# A nanobody against an archaeal methyltransferase domain

The site on this archaeal methyltransferase type 11 domain-containing protein poses a mixed chemical problem. A proline and aromatic side chains lie close to a lysine and several acids, so a binder has to cover nonpolar surface while giving charges of both signs a partner or access to water.

Target sequence: MSKLEIGSGNKPKEGYLHFDIRNNVNADVVGDAKNLPFKDEEFSEVYSRFFLEHLFRKDAKIALREMYRVLKKEGTLEIIVPNIACFCKLFLNESGQKKEWALNKIYGFENYAEDHHYFGYDEETLKNFLIETGFREIERVKTEEQYLYLRAIK

Starting nanobody (VHH): QVQLVESGGGLVQAGGSLRLSCAASGSTFSKYTLGWYRQAPGKERELVAAINNDGQAGYADSVKGRFTISRDNAKNTVYLQMNSLKPEDTAVYYCNFYLRRYRGGEWESYDYWGKGTPVTVSS

This is the structural model for those sequences.
């Protein structure tokens, strides 16, 4: 059974086929995830970590449709993004360096190329995107509050 | 009729290199997704690497950093450069040309496979 990992990282998941995402400079802003180089229903699992928030909302929905396409029926998506609700609370409740850190987690800095966030997710927003795409049995995996880790079924 | 012809397989010592080629005849495949699969004795066929029409590629964990997939659309050819070969890379390697498109109100799939080229990596 083939398993797909989408996204950059220093420690790729063992046993997964890896697809590195590159920011695409063409006008079709979907970039690498618009046209995943895989057949329909190739994978039993798709794992996407810290990728979706780097896409504009429209492009994120297209990328999710591609993840759905390459999954087998009954296949599992695991998706991890920053929890914007957590960082908004930190921004409102903290001062000084912690307040500025929260802003950095919300927007990313232009001084840190490739780290820009073009859309923010709370649990409801991400669940709604997954439902719109056709995923079902969507649940949040227990993890630190600052990350949304959702599991969904095709 | 479409035919896919693999070449470049053979026997090689561990640490060596091979370059597999797969050329398609009879049509143009510039919009296809191209891939290499492999099947070792007693195992299921597995995806090794794939490349889309934009040149974006994915690689199995076991080959990432050692293998490179590429394509030449003018020649309807997909390549697999295999470096730092290990005995566990021993398998029959198959090329695949794949397209799914919406035409005339329905989805059509075109899924072509080569006959395979054996690769043996000795220790």

Numbering runs sequentially along each chain, without an antibody scheme. Every structure here is computed, and each effect on binding is a judgment drawn from a model's assessment of the interface, with nothing measured.

At the start, the binder's CDR2 lies along target His18, Phe19, Asp32, Asn35, Pro37 and Phe38, while CDR1 also reaches Pro37. CDR3 faces target Lys39 and Asp40, and framework residues meet target Glu42 and the stretch around His18. Each candidate is built on the best design so far and compared with it.

## The His18 strand and Lys39 of the target

The first candidate combines Y59R and D111G and is predicted to destabilize the complex greatly. Binder Tyr59 makes a backbone-to-backbone hydrogen bond with target His18, and binder Asp111 forms a salt bridge with target Lys39. Arginine could keep the backbone bond, but glycine cannot supply the charge. That loss is a plausible cause, though the variant has no reliable pose to inspect.

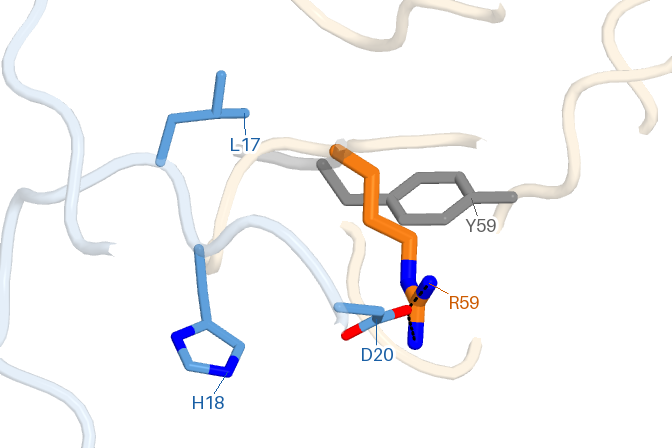
Y59R near target Leu17, His18 and Asp20, with the old side chain gray, the new one orange and target residues blue. Here and below, any dashes link polar atoms that lie close in one sampled model; the text counts only contacts that most of the models share.

With N96Y and Y98D, the prediction is a large destabilization. In CDR3, Asn96 only grazes target Lys39, while Tyr98 packs against it. Aspartate offers the lysine an opposite charge, but gives up the ring and may sit uncomfortably near target Asp40. The model cannot place this binder with confidence.

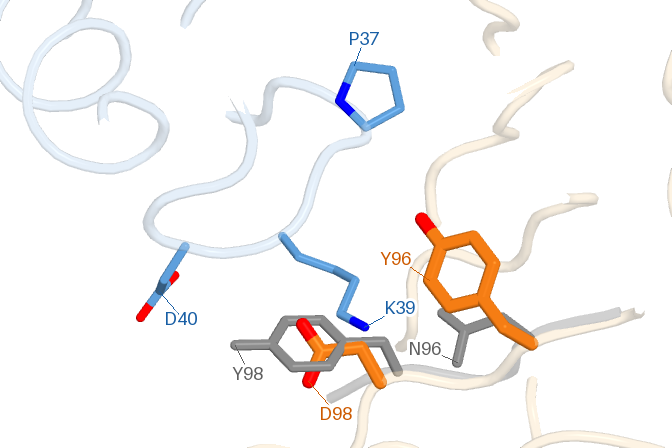
N96Y and Y98D overlaid on the earlier pose, beside target Pro37, Lys39 and Asp40.

## CDR2 and the target surface from Phe19 to Lys39

G58F with Y98L is predicted to weaken the complex severely. Binder Gly58 lightly touches target Leu17, His18, Phe19, Pro37 and Phe38. Those neighbors are mostly nonpolar, but may leave too little room for a phenyl ring. Leucine also removes the binder's aromatic surface against target Lys39, and no dependable pose emerges.

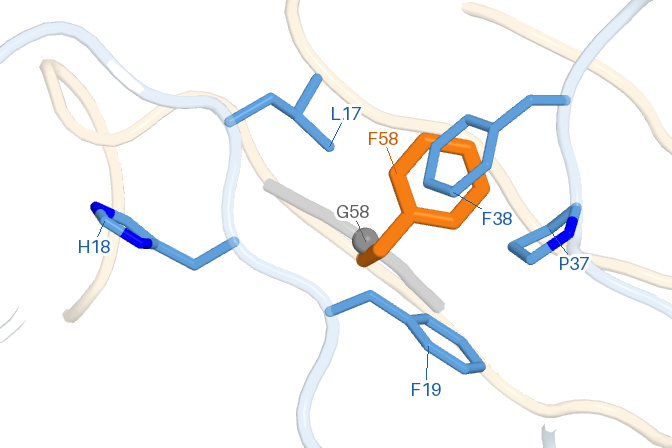
G58F overlaid on the earlier pose, among target Leu17, Phe19, Pro37 and Phe38.

Pairing Q56H with Y98W strongly destabilizes the predicted complex. Binder Gln56 rests on target Phe19 and Asp32, and histidine replaces its flexible chain with a rigid ring. Tryptophan keeps binder position 98 aromatic but enlarges it. Either shape might fit poorly, and the new contacts are unresolved.

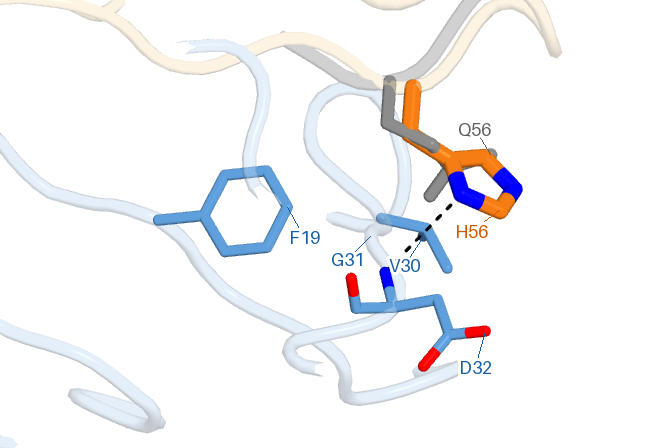
Q56H beside target Phe19, Gly31 and Asp32.

The next candidate carries N52H, Y59L and Y98T, and a large loss of stability is predicted. Binder Asn52 hydrogen-bonds to the backbone of target Asn35 and packs on Asn35 and Pro37, a geometry histidine may not reproduce. The binder also loses two tyrosine rings, and its placement becomes too uncertain to separate these effects.

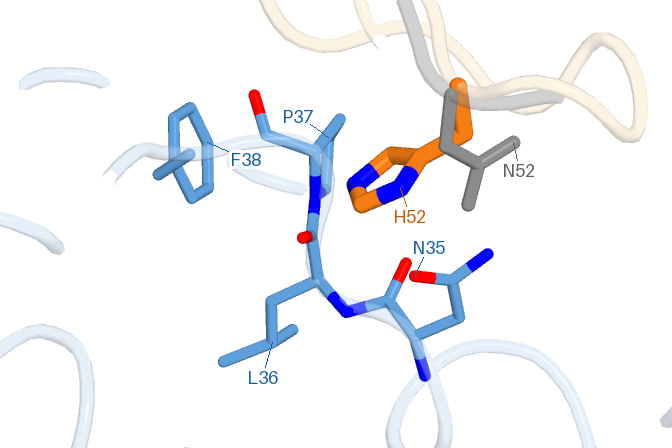
N52H overlaid on the earlier pose, near target Asn35, Leu36 and Pro37.

I51V and G58A together are predicted to destabilize the complex sharply. Binder Ile51 only brushes target Pro37, and Gly58 makes light contacts. One edit removes a methyl group and the other adds one. No convincing pose results, and the contacts do not explain so large an effect.

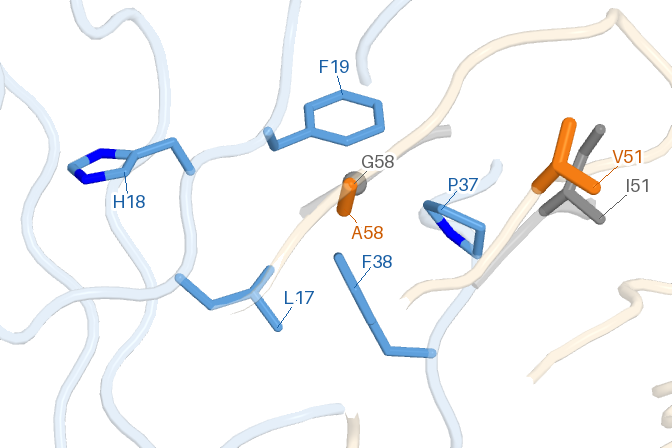
I51V and G58A with target Phe19, Pro37 and Phe38.

A57F with Y59H is predicted to stabilize the complex. Binder Phe57 keeps the light contacts of alanine with target Phe19 and Pro37 and just reaches Val29. Binder His59 retains the backbone bond to target His18, which needs no particular side chain. Elsewhere, binder Gln56 stops packing on target Phe19, and binder Asp61 loses its backbone bond to target Tyr16. The contacts give no clear reason for the gain. Both edits carry forward into the best design so far.

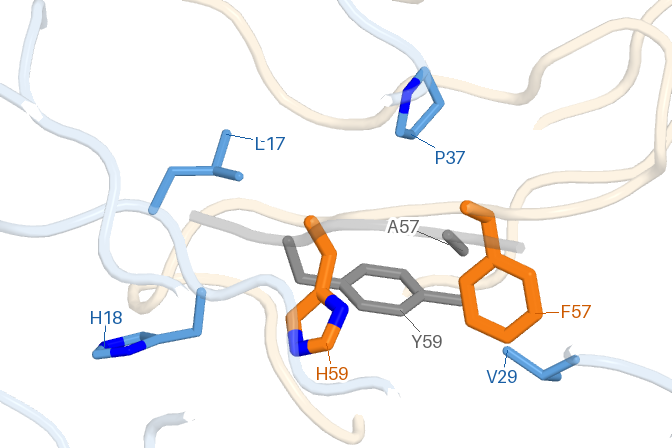
A57F and Y59H near target Leu17, His18, Val29 and Pro37.

For Q56I with N96S, the computed complex is far less stable. Binder Gln56 now only skims target Gly31, Asp32, Asn35 and Pro37, and binder Asn96 is marginal against target Lys39. Neither edit removes a strong contact, and without a trustworthy pose the loss stays unexplained.

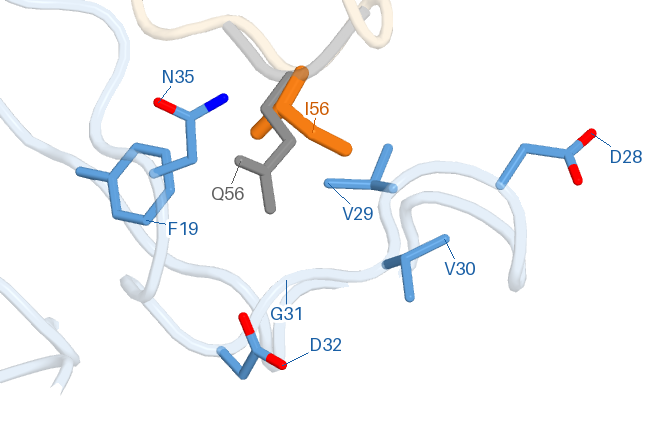
Q56I overlaid on the earlier pose, near target Gly31, Asp32 and Asn35.

## The target loop from Asn35 to Asp40

Combining F57T, H59Y and R100E is predicted to destabilize the complex heavily. Binder Arg100 packs on target Asp40 and forms a salt bridge with it, so glutamate probably turns attraction into repulsion. The candidate also drops the ring at binder position 57 and restores Tyr59. It has no settled pose, and the charge reversal cannot be blamed alone.

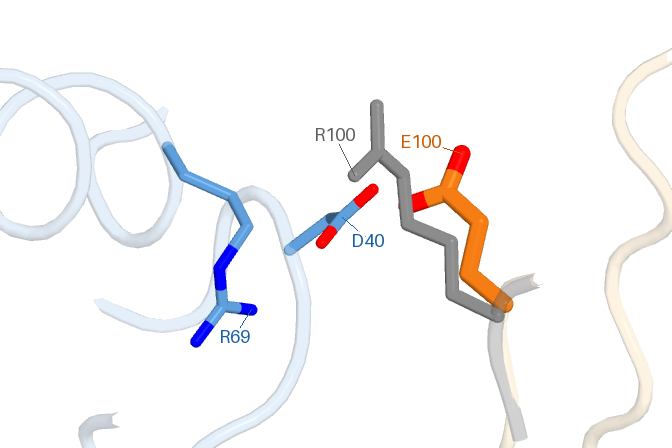
R100E overlaid on the earlier pose, with target Asp40 and Arg69.

A50F plus D111W brings a steep fall in predicted stability. Binder Ala50 already packs on target Phe38, so a ring may crowd that contact. Tryptophan at binder position 111 also removes the salt bridge to target Lys39. The model finds no credible arrangement.

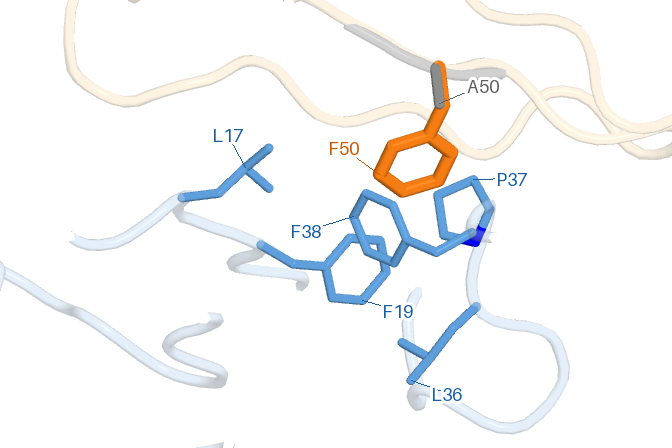
A50F overlaid on the earlier pose, among target Leu36, Pro37 and Phe38.

The candidate with T28S, T33I and Q56I is predicted to stabilize the complex. Binder position 28 makes no steady contact before or after. In CDR1, Ile33 keeps the threonine's packing on target Pro37 and adds Phe38, while in CDR2, Ile56 turns glancing contacts into packing on target Asp32 and Pro37. Framework Leu47 gains target Phe19 and loses Leu17 and Glu42.

Better nonpolar cover around the proline is a reasonable inference, though no edit is isolated. Q56I also appeared in a losing candidate, so its companions evidently matter. All three edits join the best design so far.

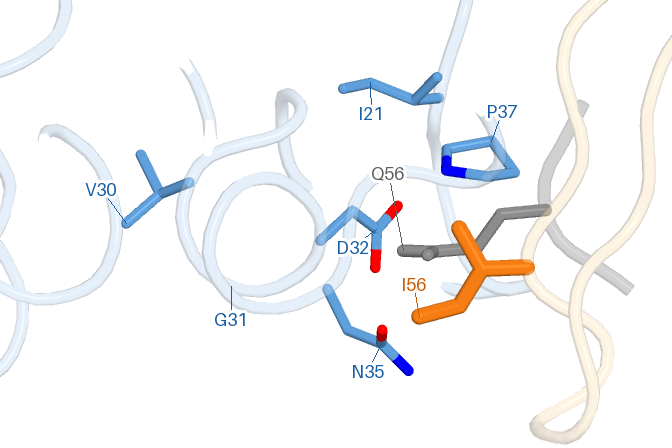
Q56I beside target Asp32, Asn35 and Pro37.

I33A with G58P is predicted to leave the complex much less stable. Alanine likely gives up much of binder Ile33's packing on target Pro37 and Phe38. Binder Gly58 now grazes target Phe19, Asp20 and Pro37, and proline there restricts the backbone and removes its amide hydrogen. The resulting placement is unreliable.

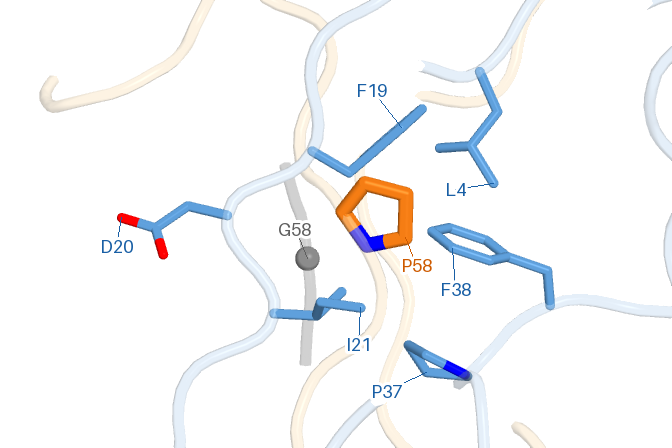
G58P overlaid on the earlier pose, near target Phe19, Asp20, Pro37 and Phe38.

When N52D accompanies Y98R, the predicted destabilization is large. Aspartate lacks the side-chain donor that binder Asn52 may use to bond with the backbone of target Asn35. Binder Tyr98 now packs on target Lys39 and Asp40 and hydrogen-bonds to Asp40. Arginine could pair with the acid but might repel the lysine, and no clear pose settles the question.

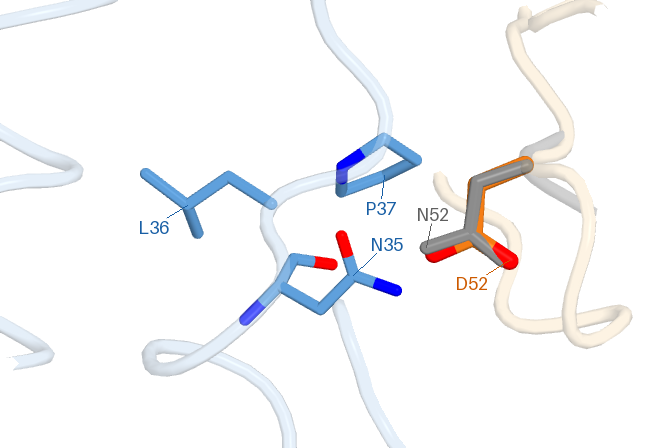
N52D overlaid on the earlier pose, beside target Asn35, Leu36 and Pro37.

## Binder positions 54 to 58 and Tyr98

G58Q and Y98F are predicted to destabilize the complex substantially. Glutamine puts a long polar chain where binder Gly58 has none. Phenylalanine keeps the ring of binder Tyr98 but lacks the hydroxyl that presumably bonds to target Asp40. Either could matter, and the binder's position is left uncertain.

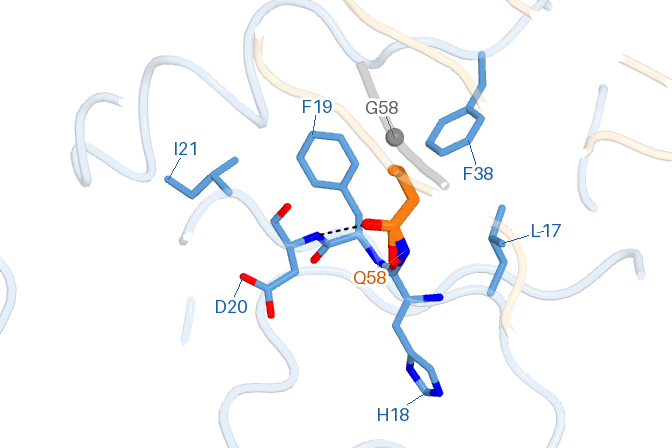
G58Q among target Phe19, Asp20, Ile21 and Phe38.

With D54L, I56V and G58P, predicted stability drops a long way. Leucine has no side-chain group to replace binder Asp54's hydrogen bond with target Asn35. Valine shortens binder Ile56 where it packs on target Asp32 and Pro37, and proline again constrains the binder's backbone. The model offers no firm pose.

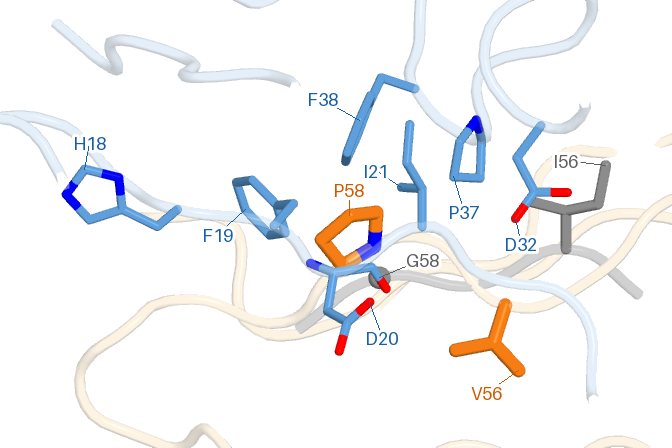
I56V and G58P overlaid on the earlier pose, near target Phe19, Asp32 and Pro37.

D54E with G58A is predicted to stabilize the complex. Binder Glu54 keeps the hydrogen bond to target Asn35, and binder Ala58 packs on target Phe38, where glycine had only light contacts nearby. Binder Leu47 regains packing on target Glu42, while binder Arg100 loses packing on target Asp40 but keeps the salt bridge. A methyl group may suit the space beside Phe38, yet G58A lost earlier with I51V, so any benefit seems to depend on context. Both edits are kept.

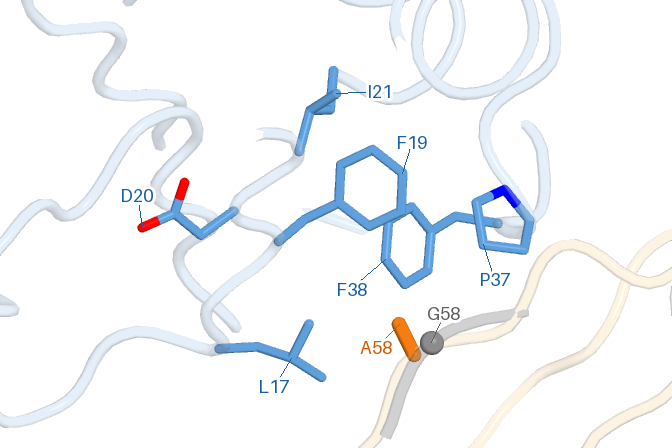
G58A near target Phe19, Pro37 and Phe38.

## What the target asks of a binder

The best design overall carries T28S, T33I, D54E, Q56I, A57F, G58A and Y59H. It is predicted to form a far more stable complex than the start, with moderate confidence in the interface.

Final nanobody: QVQLVESGGGLVQAGGSLRLSCAASGSSFSKYILGWYRQAPGKERELVAAINNEGIFAHADSVKGRFTISRDNAKNTVYLQMNSLKPEDTAVYYCNFYLRRYRGGEWESYDYWGKGTPVTVSS

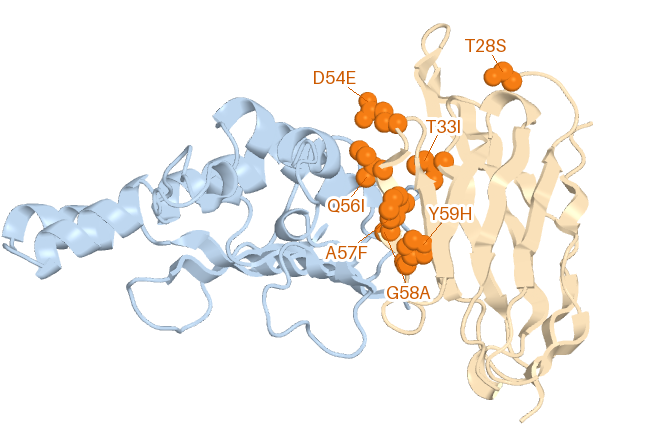
The whole final complex, with the target pale blue, the binder pale orange and side chains that differ from the start as orange spheres.

The predictions favor closely fitted nonpolar cover for target Pro37 and Phe38: isoleucine at binder positions 33 and 56, leucine at 47 and alanine at 58. Around that center, they favor hydrogen-bonding side chains, with binder Asn52, Asn53 and Glu54 meeting target Asn35, and binder Tyr37 meeting target Glu42. Binder Asp61 packs on target His18. In CDR3, Asp111 pairs with target Lys39, Arg100 pairs with target Asp40, and Tyr98 lies against both.

Every candidate changes several residues, so the cautions apply to combinations. The predictions disfavor those that replace binder Tyr98 or Asn52, remove either CDR3 salt bridge, put a ring at position 50, or put proline or anything larger than alanine at 58. They favor modest additions of nonpolar surface near target Pro37 and Phe38 that leave the surrounding hydrogen bonds and charge pairs in place.